A tryptophan on a loop stands out in an otherwise largely acidic site on the target, a DUF6630 family protein from Metabacillus fastidiosus. The binder is a nanobody, numbered sequentially along its chain rather than by an antibody scheme. All structures and binding outcomes here are computed estimates, and none has been measured.

Target sequence: MDLYSKIIKEKIFSVKEAEEAFDYLNDNYYVAYIDWKLDFEDVVYNLNLLLHKLGYEQLELRDNDDLLGEEAIEYIAKYINNENWECISIDVDTDGLYIGIVNLRHIEELEKAVEQLGYKLYRY

Starting nanobody: QVQLVESGGALVQPGGSLRLSCAASGFTGNDYHSRWYRQAPGKEREWVAGMVASTRRTSYEDSVKGRFTISRDDARNTVYLQMNSLKPEDTAVYYCNVISDSNYWGQGTQVTVSS

In silico complex, binder last:
Amino acid sequence: MDLYSKIIKEKIFSVKEAEEAFDYLNDNYYVAYIDWKLDFEDVVYNLNLLLHKLGYEQLELRDNDDLLGEEAIEYIAKYINNENWECISIDVDTDGLYIGIVNLRHIEELEKAVEQLGYKLYRY
Amino acid sequence: QVQLVESGGALVQPGGSLRLSCAASGFTGNDYHSRWYRQAPGKEREWVAGMVASTRRTSYEDSVKGRFTISRDDARNTVYLQMNSLKPEDTAVYYCNVISDSNYWGQGTQVTVSS
Repeated sequence: MDLYSKIIKEKIFSVKEAEEAFDYLNDNYYVAYIDWKLDFEDVVYNLNLLLHKLGYEQLELRDNDDLLGEEAIEYIAKYINNENWECISIDVDTDGLYIGIVNLRHIEELEKAVEQLGYKLYRY
Repeated sequence: QVQLVESGGALVQPGGSLRLSCAASGFTGNDYHSRWYRQAPGKEREWVAGMVASTRRTSYEDSVKGRFTISRDDARNTVYLQMNSLKPEDTAVYYCNVISDSNYWGQGTQVTVSS
């Protein structure tokens, strides 16, 4: 968890390499890209890839056809969040979001770094 | 009981503007996702715009980006769709959709863009 947050911070601080940083993070399962219309089951699947990377238990949630994209993230985050880590997303001015699971000790620093690049971090 | 009532649909010329309203009643609080859909004659209902309950982040279908804006007034429990630079292909019945404990739909309001 500490290493995961540190890698995100290091990859995001470079504006000229921001696209490369998000590609790296996505390719290595530190973040996942969620399109605005991705259905609930696929959002759960993507969050489970992140949980697996972190060595945590997989979520088994009943499907919810009503919730899409970020709506689903908001709902699912309630099952992930605890006193140690939190589900977040980063908006890089695309049709979707990069989601991640970050250690609460580092989230304020990460939020500042993301905002310094001109992007926005959403907490759930 | 929850009710959604759309209003503001009209006949307008191409290039014109309209503001649709969706008055939501029977909700306790402001913790609901809101969306606009539209359905043209002979076509399936399609998603137009959405706003997430917690973050208030908005998203739009490609054909309306830069022209349409979803917003809401929490004090009035009303969701809006501001539509600018209207085109004939925007002609449709527009539906308000709200998701909280359940999935709620309004009755629709007709928008017609024609010379």

Besides that tryptophan, W36, the target presents helical glutamates E70, E71 and E74, aspartates D66, D91 and D95, and a group of larger nonpolar and aromatic residues, L97, Y122 and Y124. Every replacement below is in the nanobody, and each mutant is compared with the parent, meaning the best design up to that point.

What does R35Q/S54N/N103A, with a replacement in each CDR, do to the starting design? Predicted binding is greatly reduced. In the parent, R35 forms a salt bridge with target E71 and a hydrogen bond to the backbone of target D66, while S54 and N103 hydrogen bond to target E74 and D66, respectively. The mutant cannot be placed reliably, and the loss cannot be assigned to any one replacement.

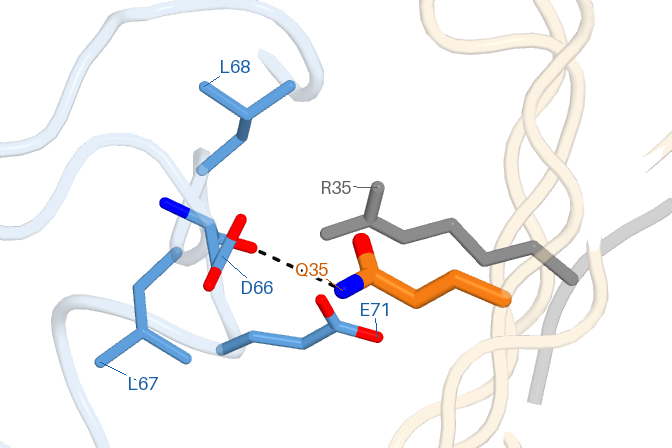
R35Q near target D66, L67, L68 and E71, with the old side chain in gray, the new one in orange and target residues in blue. Each close-up shows one of several predicted models, with close polar atoms joined by dashes; the text counts only contacts that most of the models share.

How does R57Q in CDR2 fare? It underperforms in silico. Arginine lies against target E70, L97 and Y122, forms salt bridges with E70 and D91, and hydrogen bonds to the G96 backbone. Glutamine keeps contact with E70 and Y122 but loses D91, G96 and L97, so it probably fills too little of this pocket.

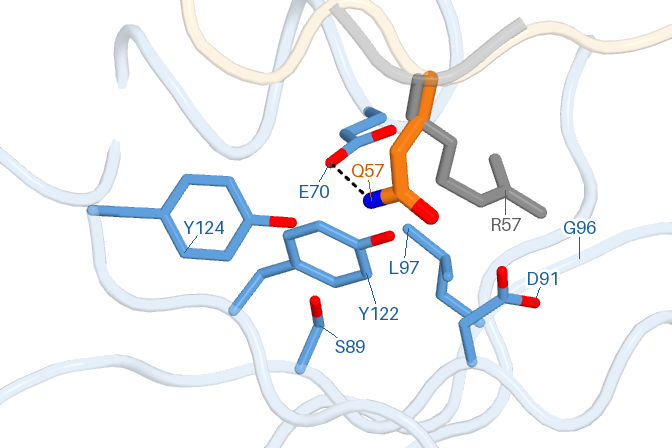
R57Q with target E70, D91, G96, L97 and Y122.

What about R57F at the same position? This mutant comes out ahead in the prediction and becomes the parent. Phenylalanine gives up the salt bridges, yet its ring rests against target E70, D91, D95, G96, L97 and Y122. Broad contact can apparently stand in for charge pairing here, even with acidic residues lining the pocket.

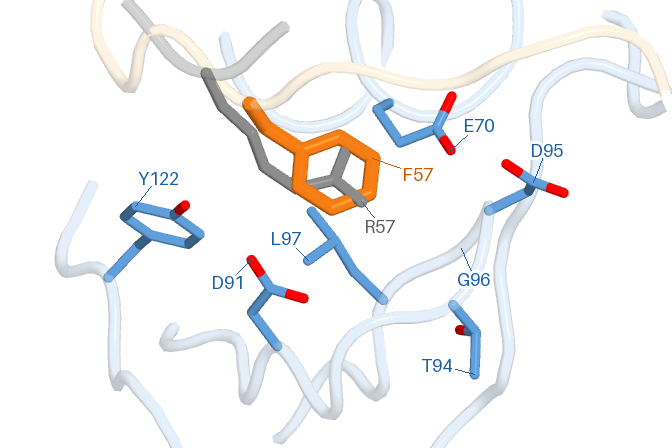
R57F with target E70, D91, D95, G96, L97 and Y122.

What follows from A53K in CDR2? It is predicted to be severely damaging. The parent's alanine only grazes target E74, and the mutant has no dependable placement. Lysine might seem a natural partner for a glutamate, but the loop may lack room for a long side chain.

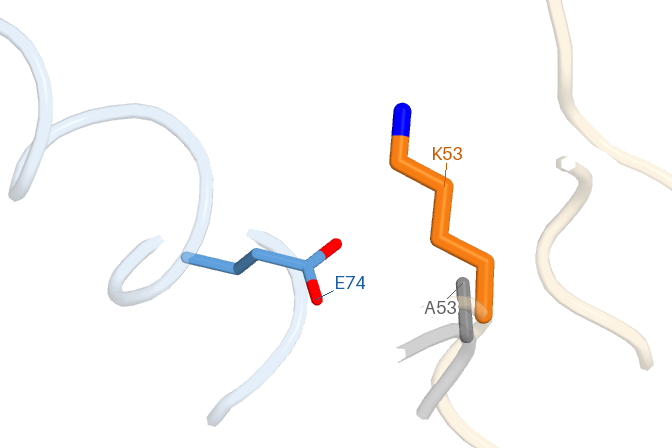
A53K beside target E74.

How does R35Y/T55Y/S59N compare with the parent? It falls far behind in the prediction. The replacements remove R35's salt bridge to target E71, enlarge T55 where it meets target Y122 and Y124, and alter S59 at the fringe of target W36, E70 and D95. No convincing complex emerges, and the individual effects cannot be separated.

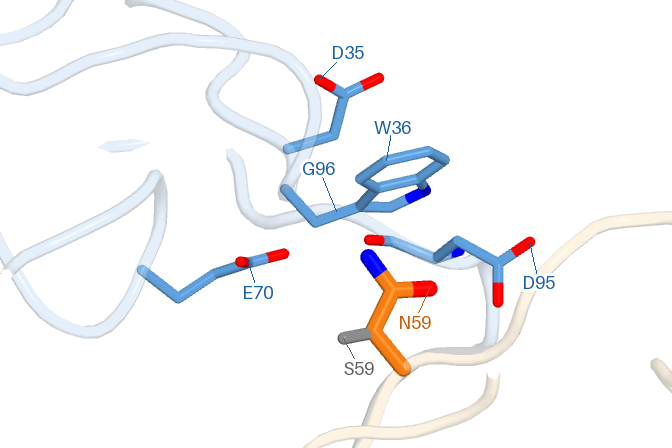
S59N, overlaid on the parent's pose, with target W36, E70 and D95.

What is the effect of H33N in CDR1? Predicted binding drops sharply. The histidine rests against target E71, whereas the asparagine mutant finds no well-defined position on the target. Since this is the only replacement, the ring seems to supply a fit that a smaller amide cannot.

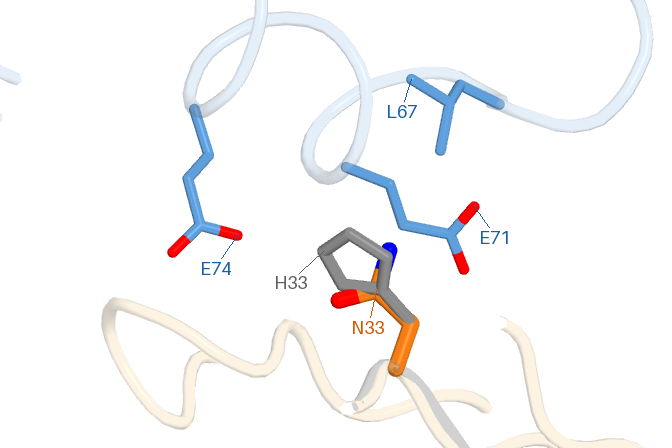
H33N, overlaid on the parent's pose, with target L67, E71 and E74.

Where does T58P in CDR2 leave the design? It comes out behind in the prediction. Neither threonine nor proline touches the target consistently, so the contacts do not explain the result. Proline restricts the backbone and removes an amide hydrogen, which could disturb the segment carrying the nanobody's F57.

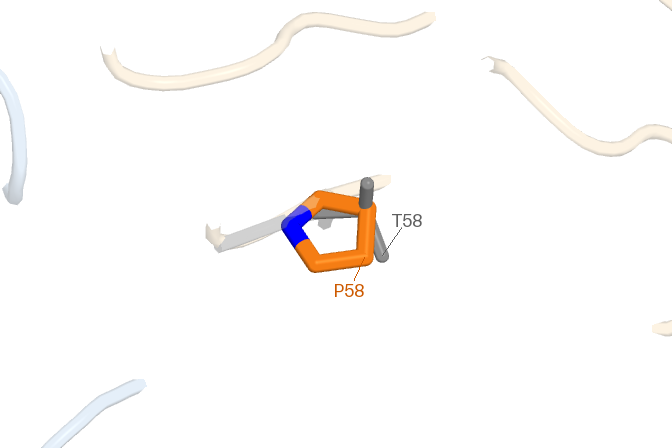
T58P, with no target residue close enough to be drawn.

What happens with T55D in CDR2? The mutant underperforms badly in silico. Threonine nestles against target Y122 and Y124, but with aspartate the model settles on no reliable arrangement. Losing the methyl group and bringing a negative charge near target E70 are both plausible causes.

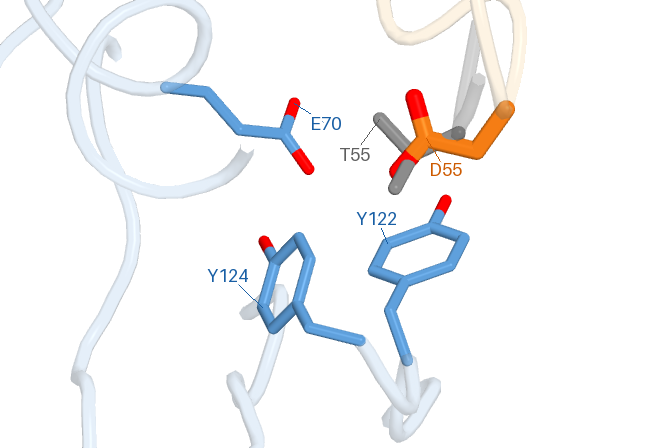
T55D with target E70, Y122 and Y124.

And how does T55S compare? It is predicted to be highly damaging. Serine makes a backbone hydrogen bond to target E74 but loses both tyrosines, and the nanobody's F57 and K65 no longer press against target D95. Serine retains the hydroxyl and adds no charge, which points to threonine's methyl group as an important part of the fit.

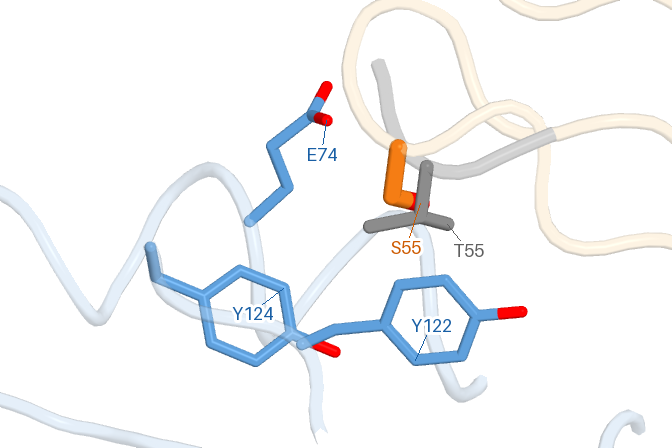
T55S with target E74, Y122 and Y124.

What comes of A53R/S54L/T55W, three neighboring replacements in CDR2? Predicted binding is much reduced. The parent's small residues sit by target E74, Y122 and Y124, with S54 hydrogen bonding to E74. The bulkier mutant yields no trustworthy complex. Crowding is a reasonable guess, though this does not show that each replacement is harmful.

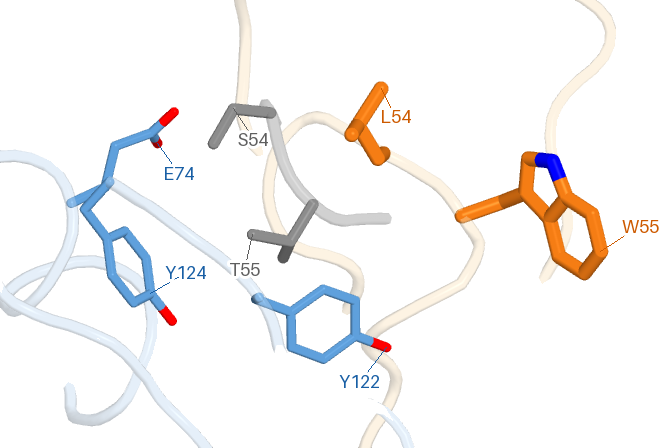
T55W and S54L, overlaid on the parent's pose, with target E74, Y122 and Y124.

How does D31N/H33Y/R35L perform? It trails the parent by a wide margin in silico. D31N removes a negative charge near target E74, which ought to ease repulsion. However, the mutant also replaces H33, which leans on target E71, and R35, which engages target D66, L68 and E71. Its placement is uncertain, so any benefit at position 31 remains hidden.

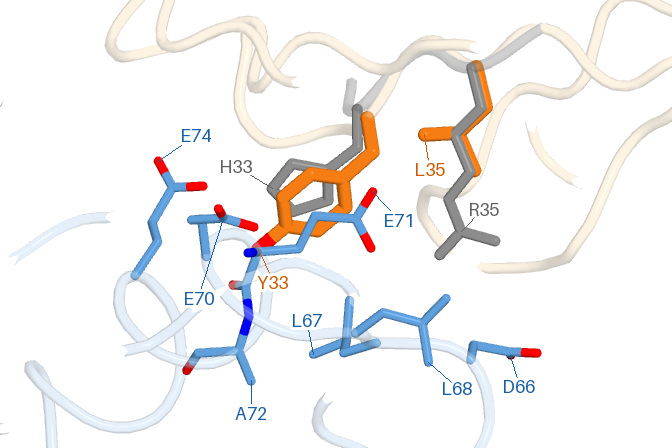
H33Y and R35L, overlaid on the parent's pose, with target D66, L68, E71 and E74.

What does the model make of D31Q/V52T/F57Y? The combination is predicted to be very damaging. Besides neutralizing D31, it adds hydroxyl groups where V52 meets target E70 and E71 and where F57 fills the pocket by target L97. Snug surfaces may accommodate these polar groups poorly, but without a dependable structure no single cause can be identified.

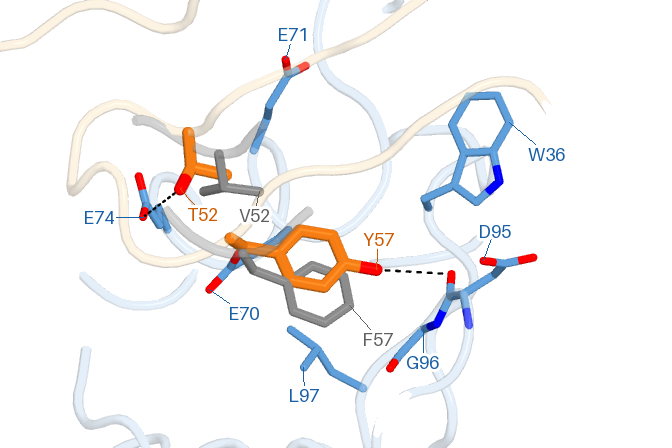
F57Y and V52T with target E70, E71, D95, G96 and L97.

Where does R35L/S54N/S59A stand? It comes out far behind in the prediction. It removes R35's charge beside target E71, changes the serine bonded to target E74 and trims the marginal contact at position 59, and no clear binding mode is predicted. Every mutant lacking R35 has fared this way, although always with other replacements present.

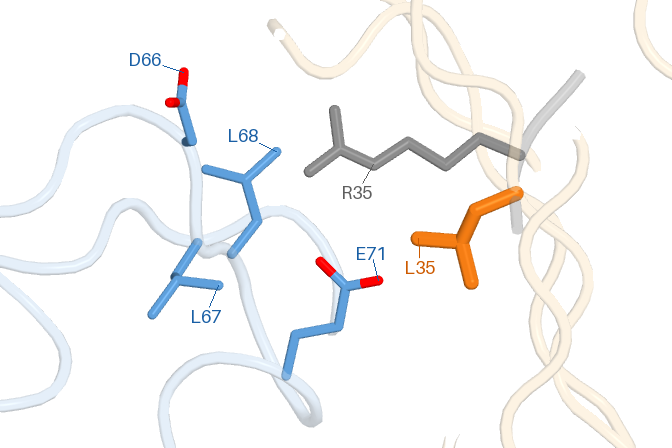
R35L with target D66, L67, L68 and E71.

What does S54L do on its own? Predicted binding is improved, and this mutant becomes the parent. Leucine gives up serine's side-chain hydrogen bond to target E74, but keeps the backbone one and lies against that glutamate. The nanobody's V52 also gains contact with E74, and T55 gains hydrogen bonds to it. The loop appears to seat better, suggesting that the trouble with A53R/S54L/T55W came from the other replacements or their combination.

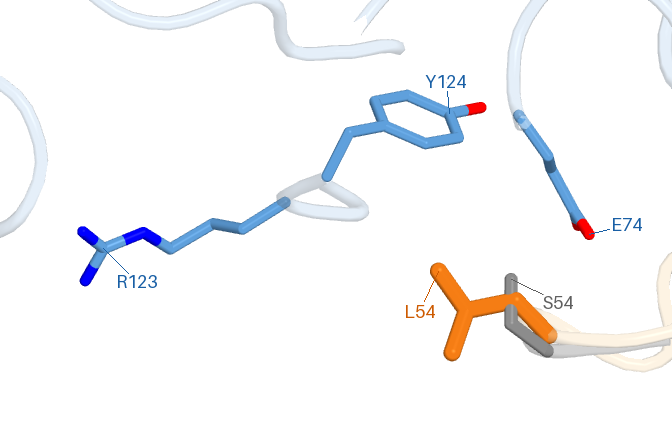
S54L with target E74, R123 and Y124.

How does S59T in CDR2 fare? It underperforms markedly in silico. Serine in this parent touches target D95, whereas threonine meets target W36. The nanobody's F57 loses contact with target D95 and G96, and T55 trades a hydrogen bond to target E74 for one to E70. The added methyl group may shift the loop in a way that suits the phenylalanine poorly.

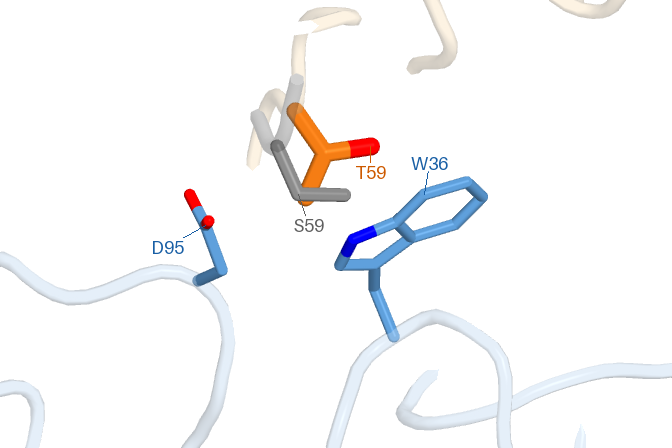
S59T with target W36 and D95.

What results from F57R/T58K/S59T? The combination is predicted to be advantageous and becomes the parent. The restored arginine forms salt bridges with target E70 and D91, hydrogen bonds to the backbone of T94 and G96, and lies along L97 and Y122. T59 again meets target W36, while K58 makes no consistent contact. Elsewhere, the nanobody's H33 gains a hydrogen bond to target E74, and its W47 reaches target K37 and L68. No replacement can take sole credit, but the effect of T59 evidently depends on its neighbors, perhaps because flexible arginine accommodates a position that phenylalanine cannot.

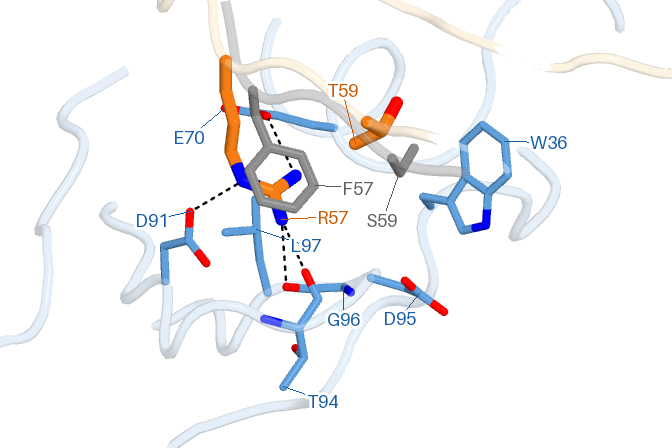
F57R and S59T with target W36, E70, D91, T94, G96 and L97.

What difference does S100G in CDR3 make? It is predicted to be tolerated, with essentially no change, so the parent stays. Neither serine nor glycine makes lasting contact with the target, which fits a position outside the interface.

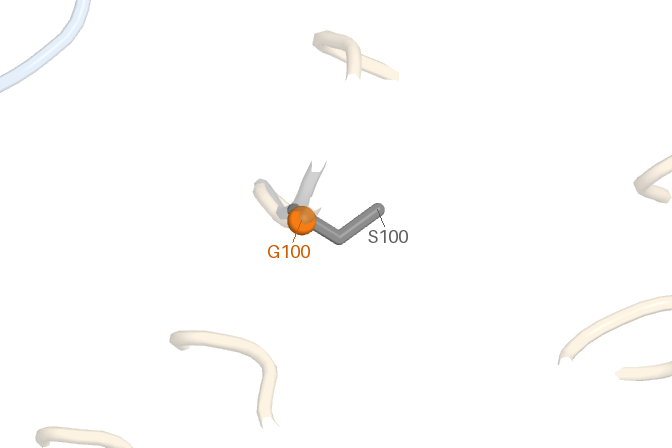
S100G, with no target residue close enough to be drawn.

The best design overall is the starting nanobody with S54L/T58K/S59T, position 57 having returned to arginine. It far outperforms the start in silico, and its interface is modelled with confidence.

Final nanobody: QVQLVESGGALVQPGGSLRLSCAASGFTGNDYHSRWYRQAPGKEREWVAGMVALTRRKTYEDSVKGRFTISRDDARNTVYLQMNSLKPEDTAVYYCNVISDSNYWGQGTQVTVSS

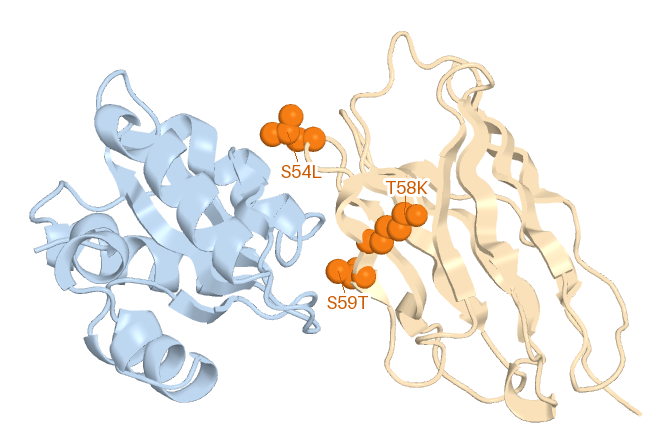
The whole final complex, with the target in pale blue, the nanobody in pale orange and side chains that differ from the start as orange spheres.

For this target, the predictions favor a closely fitted CDR2. Position 57 needs a large side chain that spans the pocket around target E70, D91 and L97: arginine in the best design, or phenylalanine alongside the original T58 and S59. Threonine suits position 55, against target Y122 and Y124, and leucine suits position 54, against target E74 and Y124. Threonine at 59 meets target W36, but is favored only in company with R57 and K58.

Around that loop, the predictions favor keeping H33 against target E71 and E74 and, on less direct evidence, R35 paired with E71. Also present in the best design, though not individually tested, are V52 against target E70, I99 and N103 against target D66, and framework contacts from W47 to target W36, E61 to target K37 and K65 to target D95.

The predictions disfavor asparagine at 33, lysine at 53, serine or aspartate at 55, glutamine at 57 and proline at 58. Acidic as the site is, positive charge appears useful only where the side chain also fits.